# Reading a nanobody interface on a partition protein

An aspartate in a loop just beyond a short helix is the most distinctive residue of this site: two loops of the starting nanobody converge on it. The target is a partition protein from Pseudomonadota.

Target sequence: MNIVGPTGFKELLAADSVQDTVIRGEIKGLVIALRVGEKDFVLGRSRGGVRYFYSIDGAASVLIQYGINQFDLDLRGWLPRTLTKNQKRQSLPGSTSEDI

Starting nanobody: AVQLQASGGGFVQPGGSLRLSCAASGFTLGIIAYGWFRQAPGKEREFVSYIRVPIDITYYEDSVKGRFTISRDNSKNTVYLQMNSLRAEDTATYYCAAKLYGLGARSAENYDYWGQGTQVTVSS

A model of the two together, with the target as the first chain:
């Protein structure tokens, strides 16, 4: 799995190099996945590592800020907070506006 | 529905400058990118530049890079194309377009609404 930071993602998008985007559920949270040619990437944080979101709205907000309003959802292995017990909303790292 | 009105074309000498405007009205909140395209007589329409919104990610065709600048006003409803160091080869009808769907922004077929053209003529 390849990781691309926000600056790299903007550059790939500007050059029309991104063919698909998906909000994908994983064990640690939601990720933004993108396909560039035959390679798959996950959006990373500006400080490094994978960027995880704890809501679809949060992940979608990032894509919409980049001018991407059509994307897939793959929510296998992930549940929204309305369906989870007593889970605190702050357990997911790295979801900040600075990574836009 | 989106309406686009392009303006600011004219006659200019080589090396001169023009600024084109594209005023958008209607459902402008749905727009994810604006593009400028041009078409000379007897030629196919070609990509010039685009801007993805709201964070203004820009891209330019190689032949205009460094000479042309795409931008938006603070109201977000008007897009500009500043054209500097104009050449005879820049002579064309210039069209602005708005994109509401998808990822590709360099191809005319990916744009959903089109303005009327504005003529740019660069002559010695």
């Amino acid at each position: 799995m390849n990781i691309v930071g926000p600056t790299g993602f903007k550059e790939l998008l500007a050059a029309d190099s991104v063919q698909d985007t998906v909000i994908r559920g994983e064990i640690k949270g939601l990720v933004i996945a993108l396909r560039v040619g035959e390679k798959d990437f996950v959006l990373g944080r500006s400080r490094g590592g994978v960027r995880y979101f704890y809501s679809i709205d949060g992940a979608a907000s990032v894509l919409i800020q980049y001018g991407i309003n059509q994307f897939d959802l793959d929510l296998r292995g992930w549940l929204p907070r309305t369906l989870t017990k007593n889970q605190k909303r702050q357990s997911l790292p790295g979801s900040t506006s600075e990574d836009i | 529905a989106v309406q686009l009105q392009a303006s600011g074309g004219g006659f200019v000498q080589p090396g001169g400058s023009l600024r084109l405007s594209c005023a958008a009205s209607g459902f402008t909140l749905g727009i994810i990118a604006y593009g400028w395209f041009r078409q000379a007589p007897g030629k196919e329409r070609e990509f010039v530049s685009y801007i993805r919104v709201p964070i203004d990610i820009t891209y330019y065709e190689d032949s205009v890079k460094g000479r042309f600048t795409i931008s938006r006003d603070n109201s977000k409803n008007t897009v500009y194309l500043q054209m500097n160091s104009l050449r005879a080869e820049d002579t064309a009808t210039y069209y602005c377009a708005a994109k509401l769907y998808g990822l590709g922004a360099r191809s005319a077929e990916n744009y959903d609404y089109w303005g009327q053209g504005t003529q740019v003529t660069v002559s010695s």

That aspartate is target D16. The binder's CDR2 covers the neighbouring helices, around target A14 and Q65, while CDR3 runs past D16 to target N69 and Q70, and CDR1 approaches target G67. Numbering is sequential along each chain and follows no antibody scheme.

Structures and outcomes alike are computed rather than measured, with each effect judged by how the predicted interfaces score. Every trial makes one or two swaps in the current lead, the best design so far, which changes only where stated.

## The D16 loop and the contacts on either side

Problem 1. What does R52→K/T58→R, a pair of CDR2 swaps, do to the starting design?

Solution. It is predicted to bind far worse. Binder R52 lies against target L13, forms a salt bridge with D16 and hydrogen-bonds to the G67 backbone, whereas binder T58 only grazes target A14. The variant cannot be placed reliably. Lysine keeps the charge but may lack the reach and hydrogen-bonding geometry of arginine, although T58→R could share the blame.

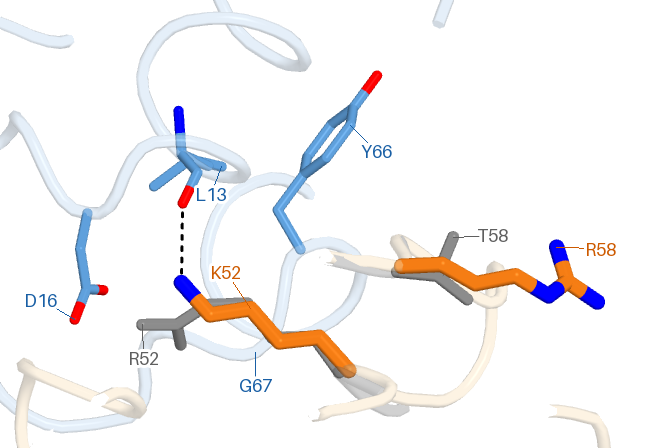
R52→K/T58→R beside target L13, D16, Y66 and G67, with old side chains in gray, new ones in orange and target residues in blue. In every panel, a dashed line is a polar contact in that particular model; the text follows the consensus of the predictions, so the two can differ.

Problem 2. How does I32→N in CDR1 fare?

Solution. This swap is predicted to weaken binding. The isoleucine rests against target G67 and N69, and with asparagine the docking becomes uncertain. The two are similar in size, so shape or nonpolar character probably matters here.

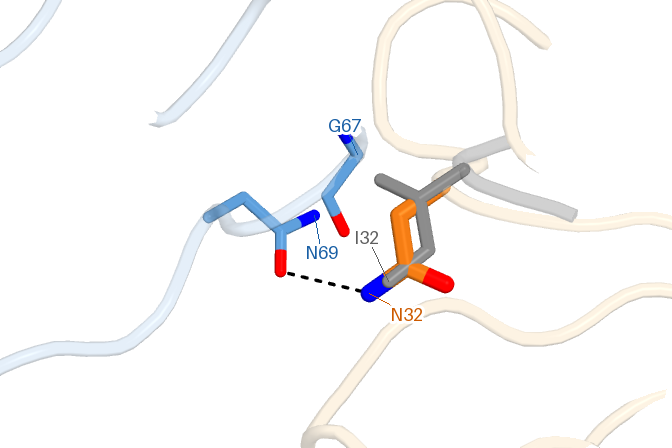
I32→N beside target G67 and N69.

Problem 3. What follows from R52→I/L103→T, in CDR2 and CDR3?

Solution. The pair is predicted to be severely damaging. Isoleucine cannot supply the polar bonds of binder R52, and threonine offers less nonpolar surface than binder L103, which nestles among target V18, Q19, D20 and I68. Either loss could be responsible, and no dependable complex emerges.

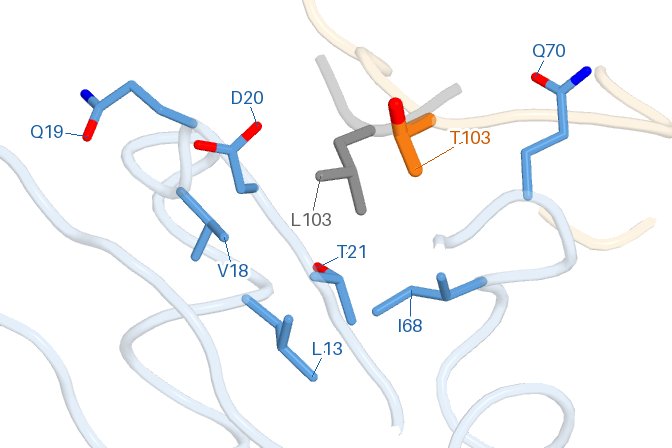
L103→T among target residues including V18, Q19, D20 and I68.

Problem 4. Does P54→K/Y101→F, in the same two loops, change anything?

Solution. By the score, it is about level with the current lead. Lysine touches target Q65 as proline did, and phenylalanine keeps the contact with target Q70, suggesting that the tyrosine hydroxyl adds little. Binder R52 loses its salt bridge to target D16 with no evident net cost.

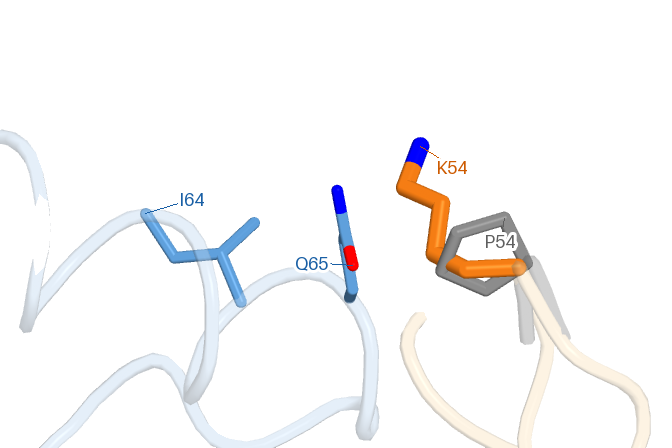
P54→K beside target I64 and Q65.

Problem 5. What is the effect of G30→H/Y50→E, in CDR1 and CDR2?

Solution. Binding is predicted to weaken sharply. Binder G30 only brushes target N69, but binder Y50 leans on target A14 and hydrogen-bonds to D16 and the backbones of L13 and A14. The variant has no trustworthy placement. Glutamate would remove the ring and put a negative charge near D16, a plausible cause that this pair does not isolate.

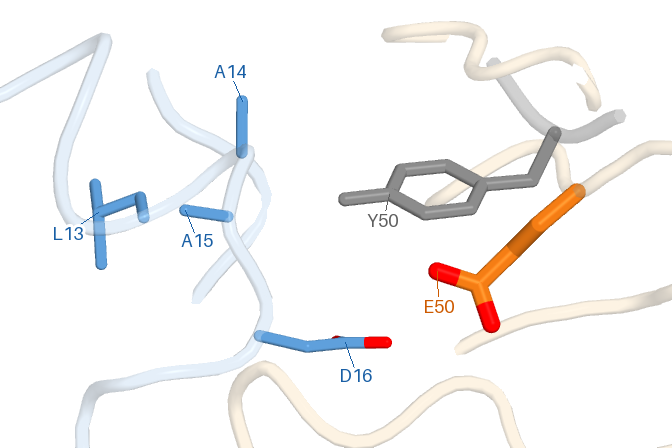
Y50→E beside target L13, A14, A15 and D16.

## The helical face and the strand patch

Problem 6. How does CDR2 respond to I55→M/Y59→V?

Solution. The swaps are predicted to be tolerated, with little net change. Binder I55 contacts target K10, Q65 and Y66, while methionine touches Q65 and the target's terminal I100. Valine keeps the tyrosine's contact with target A14 but loses A15. Binder Y50 loses part of its hold and R52 its salt bridge, perhaps offset by a new hydrogen bond from binder R106 to the target A14 backbone.

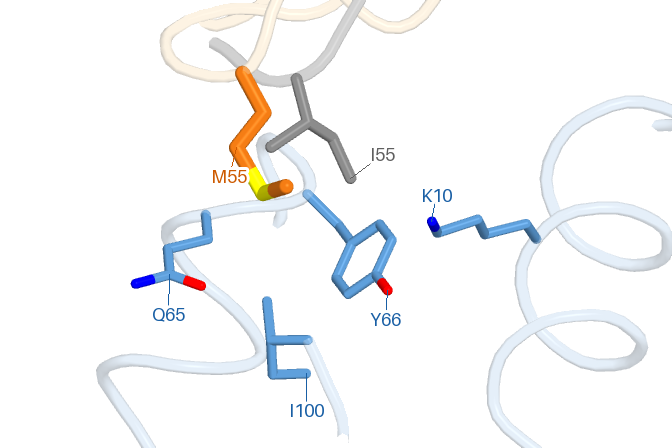
I55→M with target K10, Q65, Y66 and I100.

Problem 7. Where does G30→T/L103→N rank?

Solution. It is inferior by the score. Binder G30 has little contact to lose, whereas binder L103 fills the patch between target V18 and I68. The new contacts are too uncertain to read. As in trial 3, a polar replacement for leucine is suspect, but again it comes with another swap.

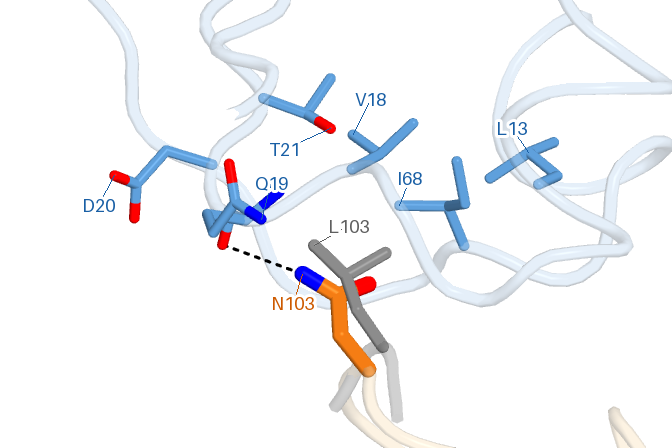
L103→N among target residues including V18, Q19, D20 and I68.

Problem 8. What happens with I57→L in CDR2?

Solution. The variant is predicted to bind about equally well. Isoleucine touches target K10, A14 and Y66, and leucine shifts to L13 and A14. Binder R52 also loses its hydrogen bond to target G67. This helical surface seems to accept either branching pattern in a nonpolar side chain.

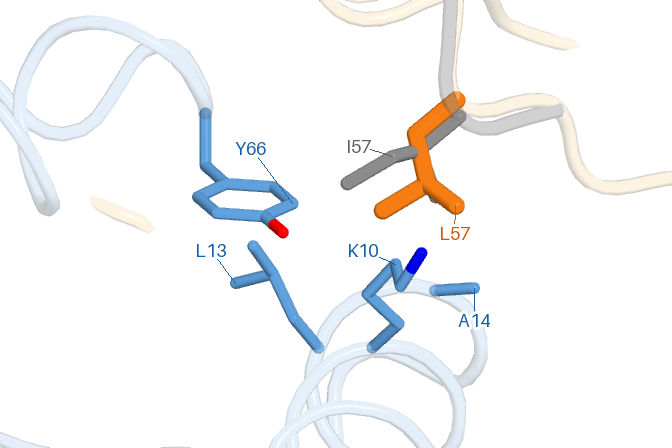
I57→L beside target K10, L13, A14 and Y66.

## The target segment from Q65 to Q70

Problem 9. What comes of two smaller, polar side chains, I55→S/Y101→T?

Solution. Predicted binding is essentially unchanged. Serine gives up target K10 but stays against Q65 and Y66, and hydrogen bonds form to the Q65 backbone. Threonine hydrogen-bonds to target Q70, where tyrosine simply rested. Elsewhere, binder R106 gains a bond to the target A15 backbone as binder R52 loses its bond to target G67. Polar contacts may be compensating for lost packing.

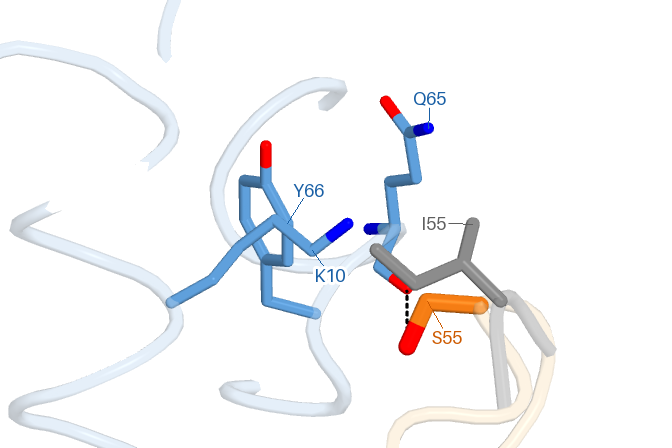
I55→S beside target K10, Q65 and Y66.

Problem 10. How does T58→I/Y101→G compare with the current lead?

Solution. It is predicted to bind far better and becomes the current lead. Isoleucine skims target A14 just as threonine did, and glycine trades the ring's contact with target Q70 for a faint touch on N69 and Q70. Binder R106 gains a hydrogen bond to the target A15 backbone, while binder R52 loses its salt bridge. These contacts do not explain so large a gain. Glycine might ease the backbone hydrogen bonds from binder L100 and G102 to target N69 and Q70, but neither swap is tested alone.

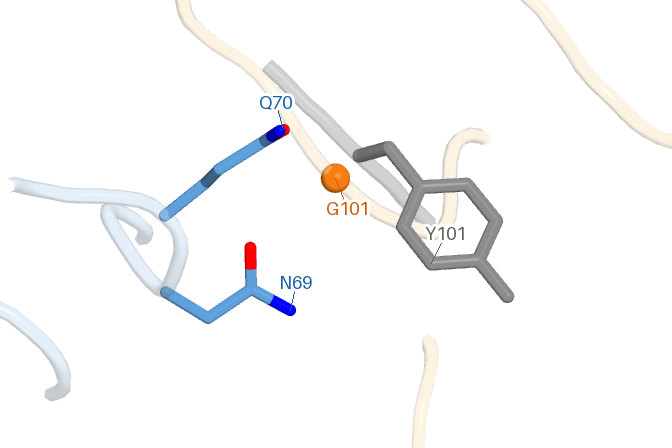
Y101→G beside target N69 and Q70.

Problem 11. With I58 and G101 now in the binder, what does P54→K do alone?

Solution. It is predicted to weaken binding greatly. Both side chains meet target Q65, so the contacts offer no explanation. The same swap was tolerated alongside Y101→F in trial 4, so any value in proline's rigidity apparently depends on the rest of the binder.

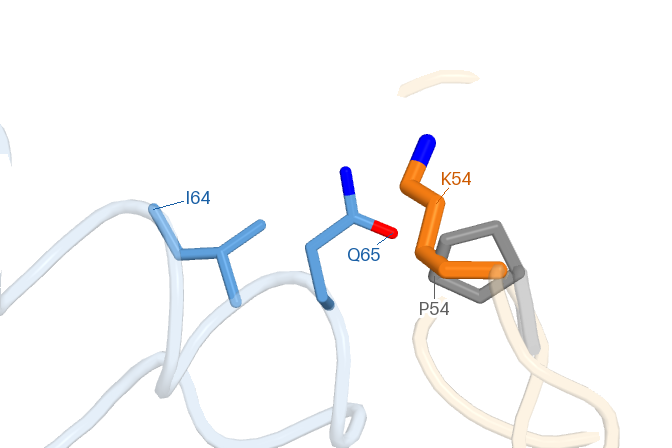
P54→K with target I64 and Q65.

Problem 12. What is the result of I32→N/Y50→D?

Solution. The variant is far inferior by the score. Asparagine hydrogen-bonds to the target G67 backbone but loses N69. Aspartate makes no lasting contact, giving up the tyrosine's hold on target L13 and A14. Among other shifts, binder R52 regains its salt bridge but loses its bond to target G67, and binder R106 loses its backbone bond to target D16. I32→N was unfavorable alone, and removing the tyrosine probably adds to the cost.

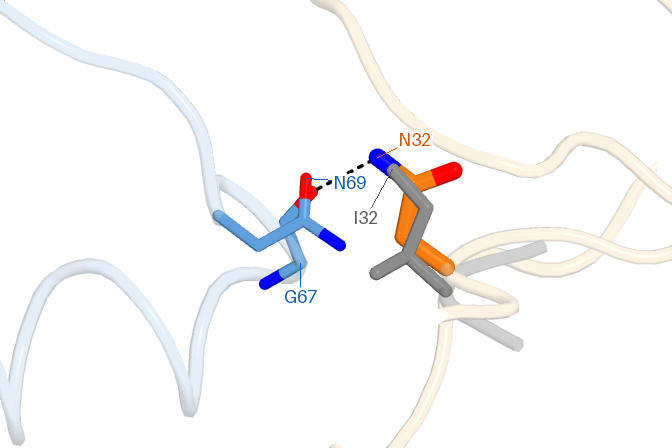
I32→N with target G67 and N69.

Problem 13. How do the small changes in I57→V/G101→A play out?

Solution. Together they are predicted to be damaging. Valine keeps target K10 and A14 and exchanges Y66 for L13, while alanine settles against target Q70. Binder Y50 and D56 gain hydrogen bonds, but binder L103 loses target D20. Alanine may restrict a CDR3 shape that glycine allows, or valine may fill its space less well.

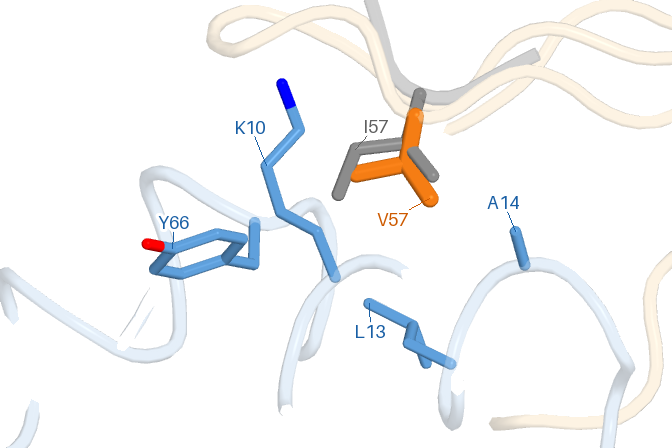
I57→V beside target K10, L13, A14 and Y66.

## The G67 loop and the A14 helix

Problem 14. What does I32→H do in CDR1?

Solution. The design is predicted to bind much worse. Isoleucine lies against target G67 and N69, but the histidine variant finds no convincing position on the target. As with asparagine, a flat, polar group seems a poor substitute for a branched aliphatic one.

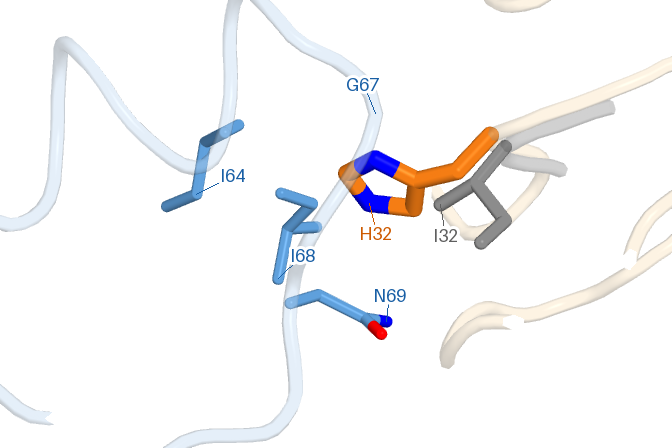
I32→H beside target I64, G67, I68 and N69.

Problem 15. How does Y59→R/G101→F fare?

Solution. A large loss of binding is predicted. Binder Y59 covers target A14 and A15, small nonpolar residues that offer arginine no countercharge. Phenylalanine restores a ring where glycine scarcely meets the target, perhaps undoing part of trial 10. With the complex unresolved, either swap could be the cause.

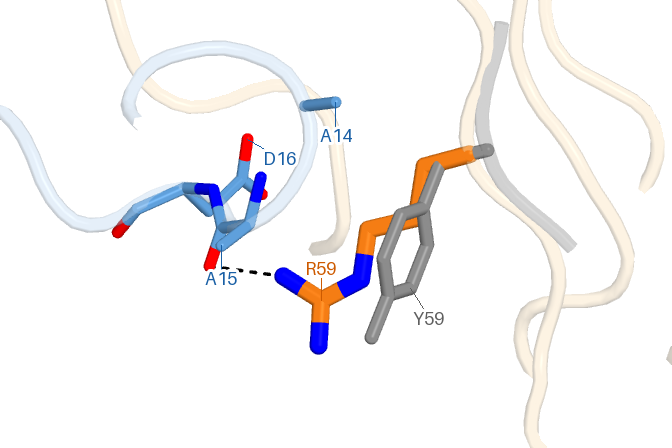
Y59→R beside target A14, A15 and D16.

Problem 16. What do two tyrosines, I32→Y/V53→Y, do in CDR1 and CDR2?

Solution. They are predicted to be highly damaging. Binder Y32 keeps target G67 and N69 and adds I64. Binder V53 only grazed target I64, Q65 and G67, while its replacement makes a backbone hydrogen bond with G67, against which binder R52 now also rests. The added contacts do not explain the outcome, though fitting two rings here might strain the loops.

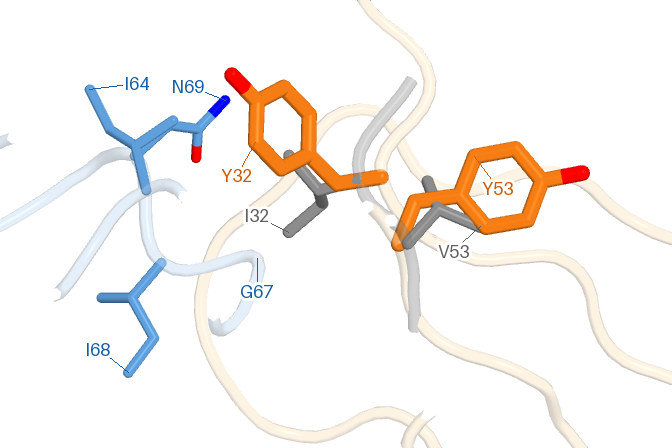
I32→Y/V53→Y beside target I64, G67, I68 and N69.

Problem 17. What is the effect of R52→H alone?

Solution. By the score, it is far inferior. In the current lead, the arginine touches target L13 and hydrogen-bonds to the G67 backbone; with histidine, no reliable arrangement appears. Since this lead already lacks the salt bridge to target D16, arginine's value likely includes its length and its ability to donate hydrogen bonds.

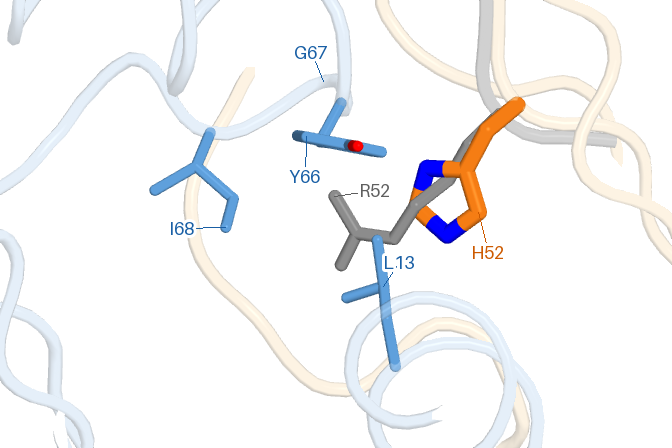
R52→H beside target L13, Y66, G67 and I68.

Problem 18. Where does V53→F/A108→E, in CDR2 and CDR3, rank?

Solution. The pair is predicted to strengthen binding, and both swaps enter the current lead. Phenylalanine only brushes target Q65 and G67, and binder position 108 makes no stable contact before or after. Binder R52 gains packing against target G67 and binder I57 against target L13, while binder I32 loses its contact with G67. The benefit may be an indirect adjustment of the loops, and it cannot be assigned to either swap.

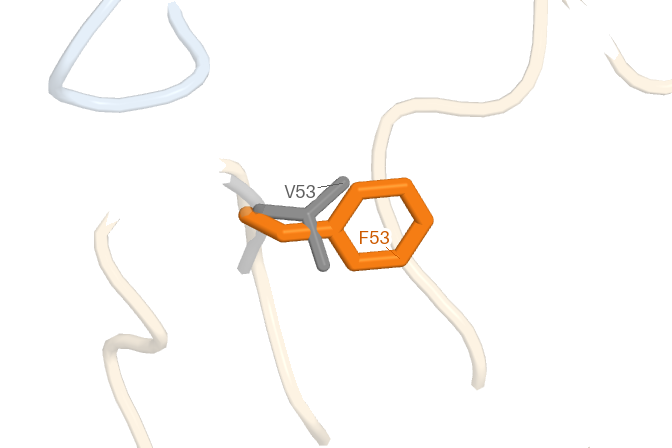
V53→F, with no target residue near enough to be drawn.

Problem 19. What follows from R106→H in CDR3?

Solution. This swap is predicted to be advantageous and is kept in the current lead. Like arginine, histidine lies against target D16 and bonds to it through the binder backbone. Its other hydrogen bond moves from the backbone of target A15 to that of A14, and it now rests on A15. The compact ring may fit this helix end more closely than a long, flexible side chain.

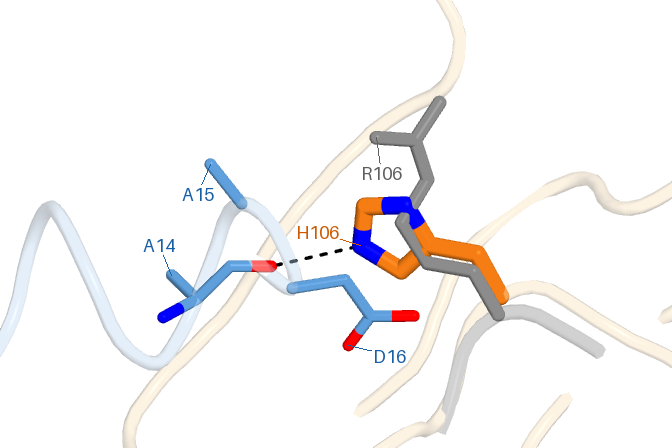
R106→H beside target A14, A15 and D16.

## The interface as a whole

The best design overall carries V53→F/T58→I/Y101→G/R106→H/A108→E. It is predicted to bind far better than the start, and its interface is modelled with confidence.

Final nanobody: AVQLQASGGGFVQPGGSLRLSCAASGFTLGIIAYGWFRQAPGKEREFVSYIRFPIDIIYYEDSVKGRFTISRDNSKNTVYLQMNSLRAEDTATYYCAAKLGGLGAHSEENYDYWGQGTQVTVSS

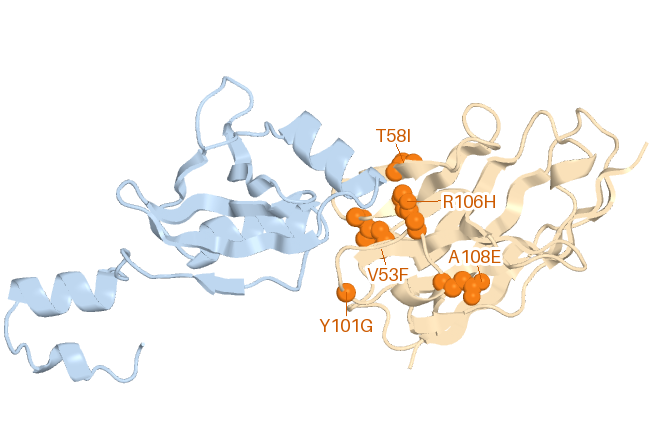
The whole final complex, with the target in pale blue, the binder in pale orange and side chains that differ from the start as orange spheres.

The predictions favor a binder that combines nonpolar packing with hydrogen bonds involving the backbone. In CDR2, that means tyrosine at 50 for target L13 and A14, and arginine at 52 to reach target G67, even without a salt bridge to D16. Binder I55, I57 and Y59 cover the helices and accept some substitutions. Proline is the safer choice at binder position 54, and isoleucine outranks the alternatives tried at 32, although it is not a main contact in the final complex.

In CDR3, the predictions favor leucine at 103 against target V18 and I68, histidine at 106 beside target A15 and D16, and backbone bonds from binder L100, G102 and A105. Glycine at 101 is favored together with I58, as is F53 together with E108, with the credit shared in each pair.

The predictions argue against shortening binder R52 or putting polar or aromatic residues at 32. On the weaker evidence of paired swaps, they also disfavor acids at 50, small polar residues at 103 and anything larger than glycine at 101.